Target, the pyocin activator protein PrtN from Burkholderiaceae: MKSLDQLTKELCNQYGDFMKTTEVAIRLRSHPNTVKKIPESELPRRRRLGRGGCVFLTESVARYIVDHHYPHVSSTDNRLVSAVLIGSPTPLGDTTAERLRAVGKDAAKLLLQLSREYKSLPFEGDLALHKLGVDRDRGEQQLQSLTDNALLDVDVLGFFTIKPETRKDLNDANGGWL

Starting binder, a 77-residue minibinder: MTPLEIAQLDANSDEFWAGALRHRRGEDVDADDVRYFKQMYGDQGEEFKDYFANLDQPSVSDEEIDRLANRLLGLPQ

Predicted structure:
Amino acid sequence: MKSLDQLTKELCNQYGDFMKTTEVAIRLRSHPNTVKKIPESELPRRRRLGRGGCVFLTESVARYIVDHHYPHVSSTDNRLVSAVLIGSPTPLGDTTAERLRAVGKDAAKLLLQLSREYKSLPFEGDLALHKLGVDRDRGEQQLQSLTDNALLDVDVLGFFTIKPETRKDLNDANGGWL
Amino acid sequence: MTPLEIAQLDANSDEFWAGALRHRRGEDVDADDVRYFKQMYGDQGEEFKDYFANLDQPSVSDEEIDRLANRLLGLPQ
Repeated sequence: MKSLDQLTKELCNQYGDFMKTTEVAIRLRSHPNTVKKIPESELPRRRRLGRGGCVFLTESVARYIVDHHYPHVSSTDNRLVSAVLIGSPTPLGDTTAERLRAVGKDAAKLLLQLSREYKSLPFEGDLALHKLGVDRDRGEQQLQSLTDNALLDVDVLGFFTIKPETRKDLNDANGGWL
Repeated sequence: MTPLEIAQLDANSDEFWAGALRHRRGEDVDADDVRYFKQMYGDQGEEFKDYFANLDQPSVSDEEIDRLANRLLGLPQ
């Protein structure tokens, strides 16, 4: 693991004294929205007046990386990681929004109720619908539609889970956890 | 077994996973299903414990769920 001083110098050489949210996201191998949610006590930032953007002190980013034992990303790795983030990011809301429109409002409400009730944990369809007070026949059609549209997974025992990326997209669009 | 009692069990134990699966199903469970459930979800043991320990905490209301669905779909609030 590189020392804080070594990492600070590397990041300052690459980005200067301040880093943008997207640059921090590359170094943390995280989505920019995840970076924005890191508490300011752990990762200090400054908001620019009249704009929505933030800047991060590069030394603070280096300290956060060292304190949380994040893998160091080399200059070559930065190019690859940046290309992955730019070339294949799932826009928050766009892909999930298309899937939600495909299933309709009633199924979208069911998905939110399931997320509130079970979070990332597996659940059985029949019992979940009963607990939520949803008609069994209609609810089964909604669960199938959610599965067909890649919002739910189902295992060989018949347990459903909400895909982690779906939960993340819902909470990012909602500004918080359910 | 109550959710709080399940939360006190060792997440590595078969008793924990039997309790968790029984709570999910509302009925007695087959030992083979318990072992398979543990195999499939055993690395989420602490998430299960936190879930059972916090079942009674306040959560988003049904009215807020409806508003969230409208917002996510671009429908009128």

The site has two parts. Binder helices 2 to 4 cover a largely nonpolar patch around target Y118, L121, P122 and F159, edged by the acidic E124 and D155. Binder helix 5 lies along target L100 and L112 and the basic K105, K109 and R116.

All structures and binding outcomes here are computed, not measured. Each variant is compared with the parent sequence, the best binder so far, and its substitutions are carried forward only where stated.

## Variant 1

What happens when Y41L in binder helix 3 is paired with V60A in the loop before helix 5?

Prediction: The pair is disfavored by the calculation, and the pose changes. Binder Y41 rests on target P122 and hydrogen-bonds to target D155, whereas leucine, lacking both ring and hydroxyl, does neither. Binder A60 keeps the backbone hydrogen bond to target R116 but loses valine's contact with target L178. Either loss could contribute.

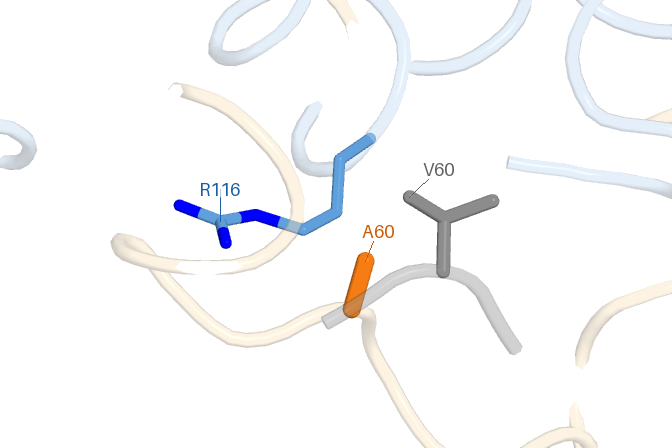
V60A beside target R116, with the old side chain in gray, the new in orange and target residues in blue. Dashes in these pictures mark polar contacts in a single prediction; the text follows the consensus of the predictions, so the two can differ.

## Variant 2

How does I65W, in helix 5, affect binding?

Prediction: Predicted affinity is essentially unchanged, so the parent sequence stays. Isoleucine touches target L112, while tryptophan also reaches target K109, Q113, R116, W177 and L178. The pose shifts, however, and although new polar contacts form, salt bridges to target K105 and R116 break. The gains and losses may cancel.

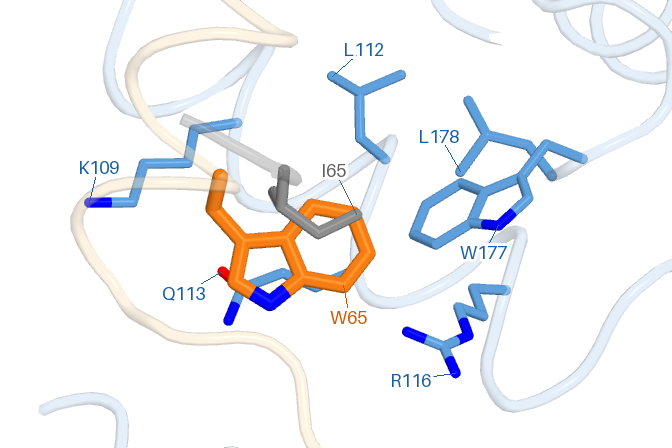
I65W among target K109, L112, Q113, R116, W177 and L178.

## Variant 3

What follows from combining E47R in helix 4 with V60P in the loop?

Prediction: This is a better predicted binder, and it becomes the parent sequence. Binder E47 only grazes target S120 and L121, whereas arginine hydrogen-bonds to the S120 backbone. Proline keeps valine's contacts and also lies against target R116 and W177, and its ring may stiffen the loop. The benefit cannot be assigned to either substitution alone.

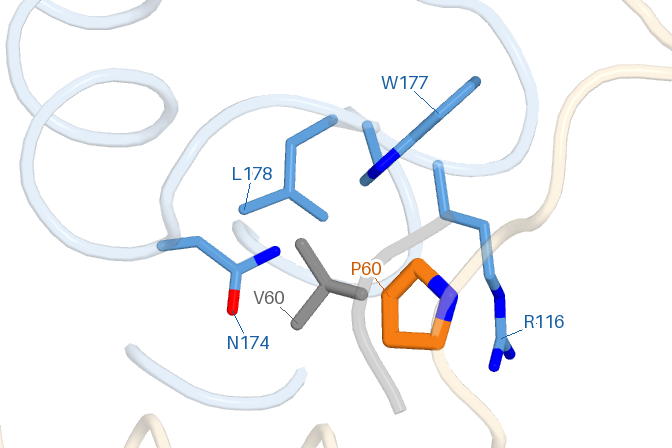
V60P with target R116, N174, W177 and L178.

## Variant 4

How does the binder fare with P58V in the same loop and A69G in helix 5?

Prediction: Predicted affinity falls sharply. Direct contacts explain little: before and after, binder position 58 just brushes target W177, and position 69 target K109 and L112. The pose shifts, and binder D66 loses its salt bridge to target K105. Removing a proline and putting glycine in a helix may make this segment too flexible.

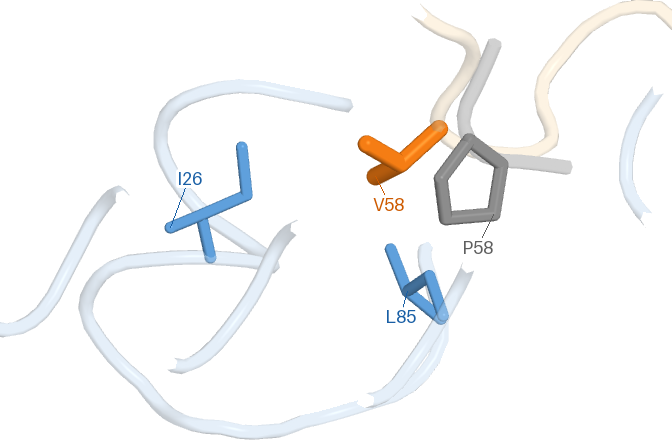
P58V with target I26 and L85.

## Variant 5

What do R25I in helix 2 and R47F in helix 4 do together?

Prediction: They are predicted to weaken binding greatly. In the parent sequence, R25 lightly touches target L49 and R47 hydrogen-bonds to the backbone of target S120, which a phenylalanine side chain cannot do. The variant cannot be placed reliably on the target, so its contacts and the cause remain uncertain.

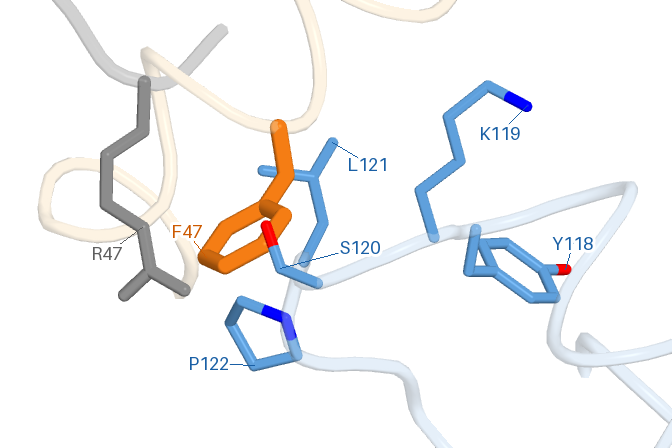
R47F, overlaid on the parent's pose, near target Y118, K119, S120, L121 and P122.

## Variant 6

What is the effect of R24M in helix 2 with Q39R in helix 3?

Prediction: The calculation favors the pair, and both are carried forward. Methionine gives up arginine's hydrogen bond to the backbone of target P122 and only skims the surface. Binder Q39 has no lasting partner, but R39 forms a salt bridge with target E59. Binder F37 also settles onto target P122 and F159. The new charge pair is a plausible contributor, though it is not tested alone.

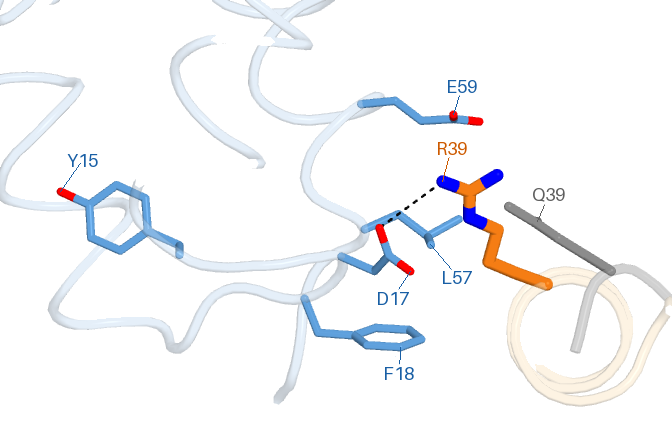
Q39R with target Y15, D17, F18, L57 and E59.

## Variant 7

Does H23N, in helix 2, alter binding?

Prediction: Predicted affinity rises, and H23N joins the parent sequence. Neither histidine nor asparagine touches the target consistently, so direct contacts do not explain the gain. Elsewhere, binder M40 meets target V156 and binder Y41 leaves target F159, suggesting an indirect adjustment.

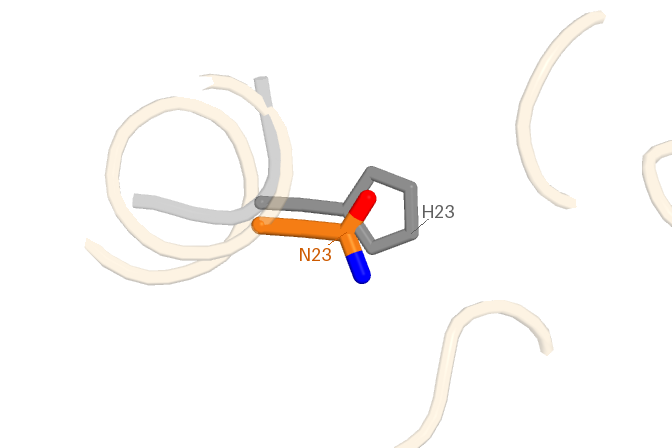
H23N, with no target residue close enough to be drawn.

## Variant 8

What does R25L, in helix 2, do on its own?

Prediction: It gives a poorer predicted binder. By now, binder R25 lies against target E124 and L127 and forms a salt bridge with E124. Leucine touches target E124 and F159 but offers the acid no opposite charge, which probably accounts for part of the decline.

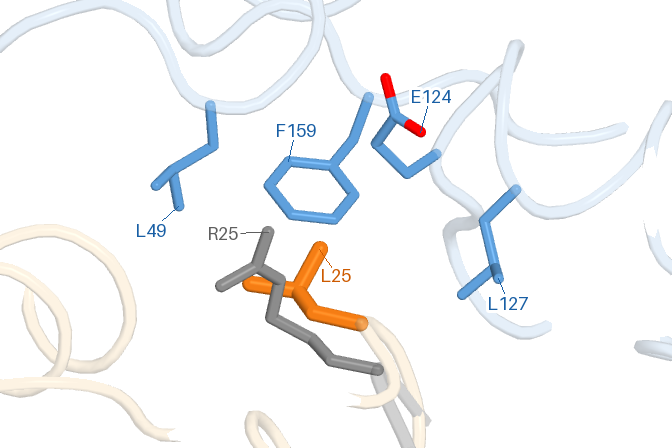
R25L with target L49, E124, L127 and F159.

## Variant 9

How does R25N in helix 2 combine with L73K in helix 5?

Prediction: The combination is strongly disfavored by the calculation. Asparagine keeps contact with target L127 but loses the salt bridge to target E124. Binder L73 nestles against target L100, R101 and K105, while lysine hydrogen-bonds to the backbone of target L100, R101 and V103. Those bonds may not repay the cost of partly burying a charge, though either substitution could be responsible.

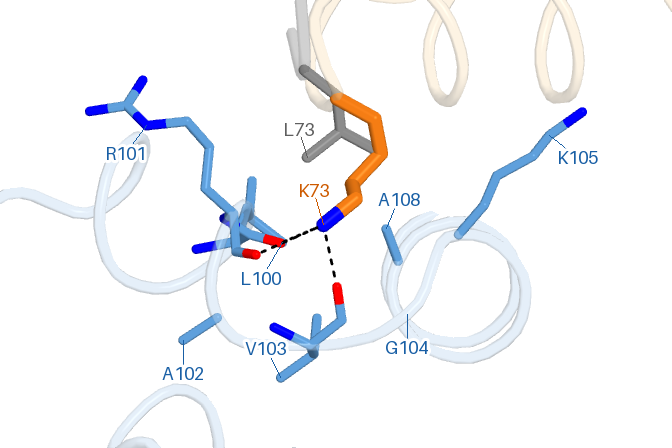
L73K beside target L100, R101, V103, G104, K105 and A108.

## Variant 10

What comes of Q44L, in the loop between helices 3 and 4?

Prediction: It is predicted to weaken binding. Glutamine has no regular target partner, and leucine gains one in target L121. Yet the pose shifts, and binder R25 loses target E124 and L127. A new nonpolar contact seems to come at the expense of more useful ones.

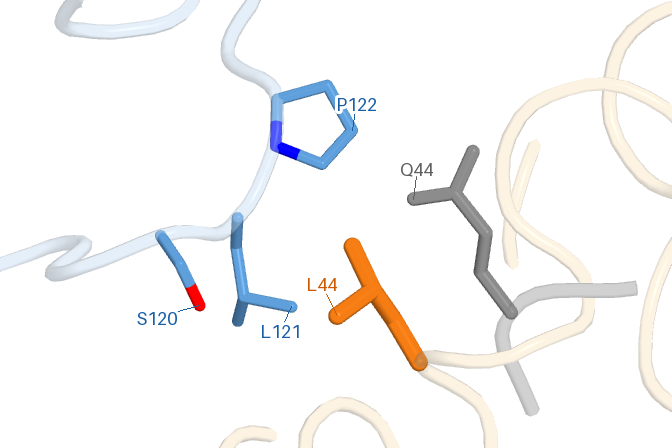
Q44L near target S120, L121 and P122.

## Variant 11

What happens with F37H in helix 3 and F48E in helix 4?

Prediction: This is a much poorer predicted binder. Histidine retains phenylalanine's contacts with target P122 and F159. Binder F48 covers target L121 and P122, but glutamate leaves them for target L80 in a shifted pose. This nonpolar patch probably suits the phenylalanines better than their polar replacements.

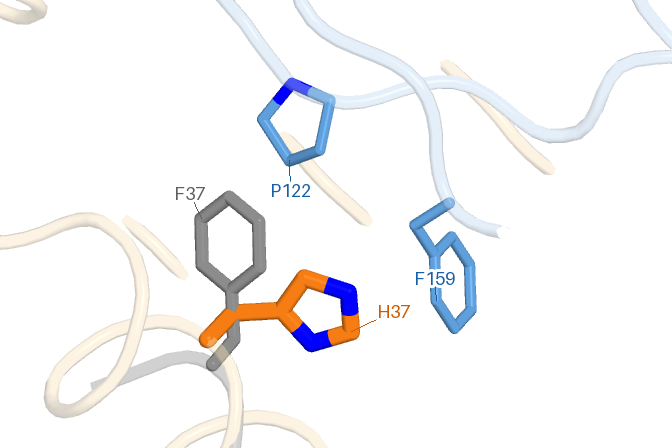
F37H against target P122 and F159.

## Variant 12

How do R47G in helix 4 and D66R in helix 5 affect the complex?

Prediction: Predicted affinity drops steeply. Glycine loses the hydrogen bond to target S120. Binder D66 forms salt bridges with target K105 and K109, whereas arginine makes no lasting contact, plausibly because the lysines repel it. The two effects are not separated.

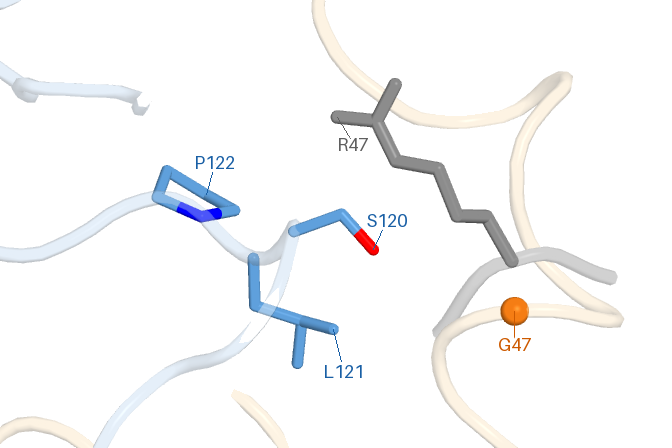
R47G near target S120, L121 and P122.

## Variant 13

What results from F37L in helix 3 with L68W in helix 5?

Prediction: The calculation disfavors them by a wide margin. Binder F37 sits on target P122 and F159, but leucine holds neither. Binder W68 touches the same target residues as L68, namely L112, N174 and W177. Loss of the phenyl ring is the more visible explanation, although tryptophan's bulk may also matter.

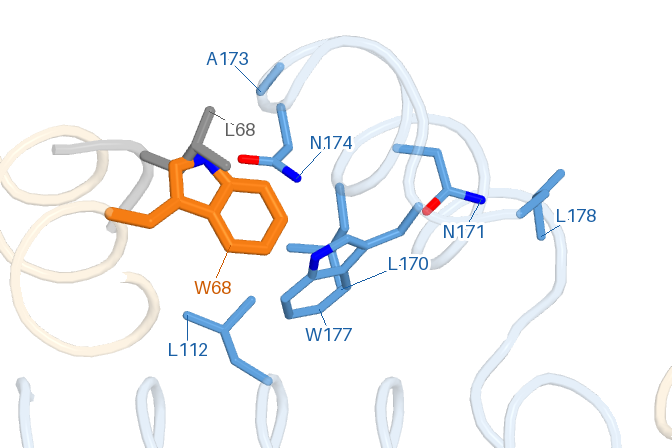
L68W among target L112, L170, N174, W177 and L178.

## Variant 14

What does D62E, in helix 5, do to binding?

Prediction: It is predicted to weaken binding substantially. Binder D62 forms a salt bridge with target R116, while glutamate loses it and merely grazes target K109. The charge is the same and the side chain only one methylene longer, so this pairing appears to depend on precise geometry.

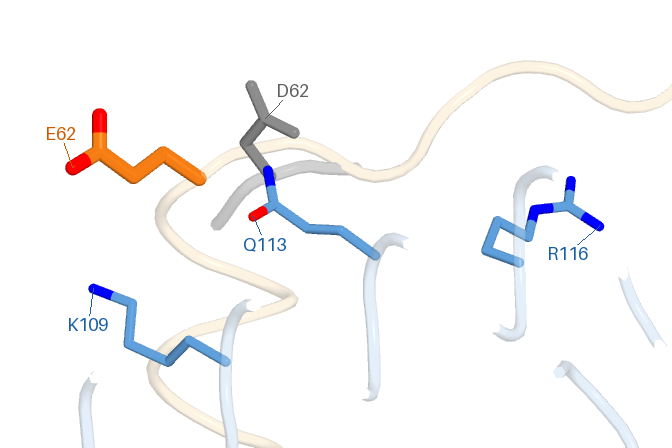
D62E with target K109, Q113 and R116.

## Variant 15

How does the binder respond to Y36Q in helix 3 and L73P in helix 5?

Prediction: Predicted affinity falls, and the pose shifts. Binder Y36 spans target F18, R46, V55 and L57, whereas glutamine meets target V156 and L157. Proline keeps leucine's contact with target L100 and adds A97, but loses R101 and K105. Reduced packing, a distorted helix end or the loss of binder R25's salt bridge could each contribute.

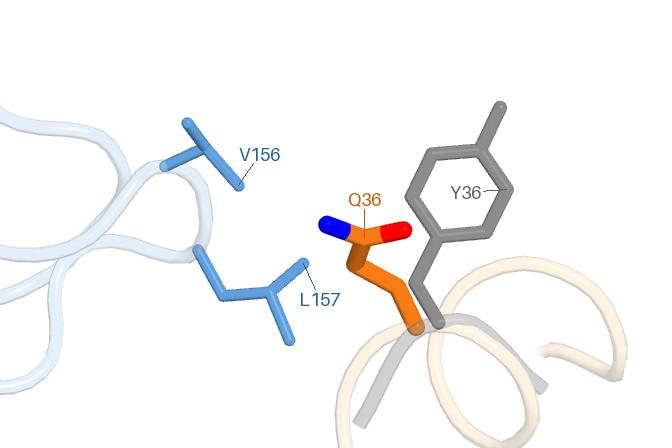
Y36Q with target V156 and L157.

## Variant 16

What is the outcome of F48H in helix 4 with L68F in helix 5?

Prediction: The variant is a far poorer predicted binder. Histidine keeps target L121 but loses P122. Binder L68 fits against target L112, N174 and W177, of which phenylalanine retains only N174. Both substitutions shed nonpolar contacts, a likely reason for the decline.

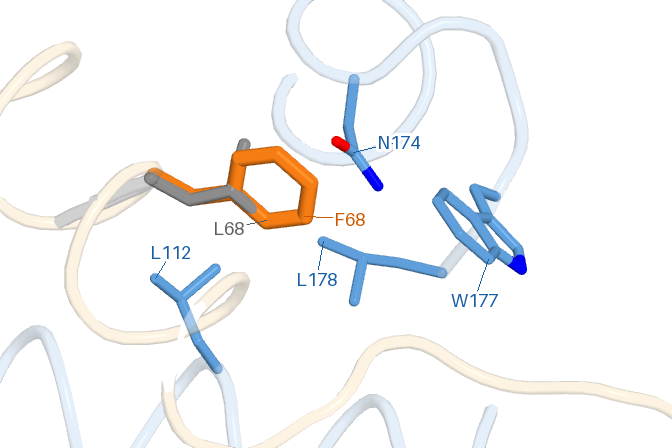
L68F with target L112, N174, W177 and L178.

## What this target wants

The best design carries H23N, R24M, Q39R, E47R and V60P, and is a far better predicted binder than the start, with a confidently modelled interface.

Its sequence: MTPLEIAQLDANSDEFWAGALRNMRGEDVDADDVRYFKRMYGDQGERFKDYFANLDQPSPSDEEIDRLANRLLGLPQ

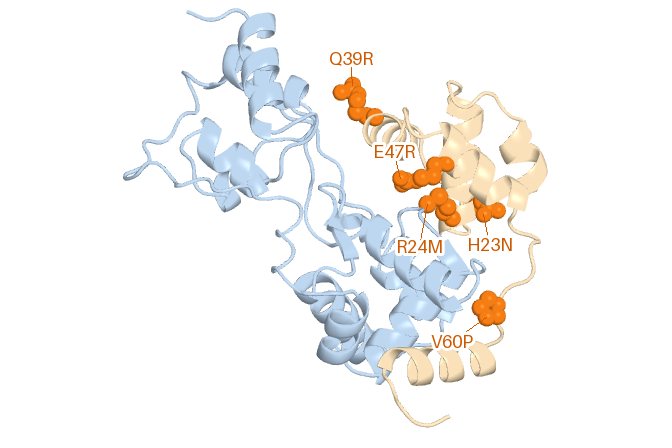
The whole final complex, with the target in pale blue, the binder in pale orange and side chains that differ from the start as orange spheres.

Over target L121, P122 and F159, the predictions favor the binder's aromatic F37, Y41 and F48, with binder Y36 covering the surface around target F18 and L57. At the edges they favor arginines at binder positions 25, 39 and 47, reaching target E124, E59 and the S120 backbone respectively. Asparagine is preferred to histidine at binder position 23, apparently for indirect reasons.

In the other part of the site, the favored binder sets P60 against target R116, W177 and L178. Its helix 5 offers aspartates at 62 and 66 to target R116, K105 and K109, and leucines at 68 and 73 to target L112 and L100. Binder position 65 accepts tryptophan without predicted gain.

The predictions disfavor replacing the binder's interface aromatics with smaller or polar residues, removing its salt bridges, loosening helix 5 or the preceding loop, and even lengthening D62 to glutamate. Extra contacts bring no predicted benefit where they displace established ones. The preferences at binder positions 23, 25 and 62 rest on single substitutions, while most others come from pairs and are less certain.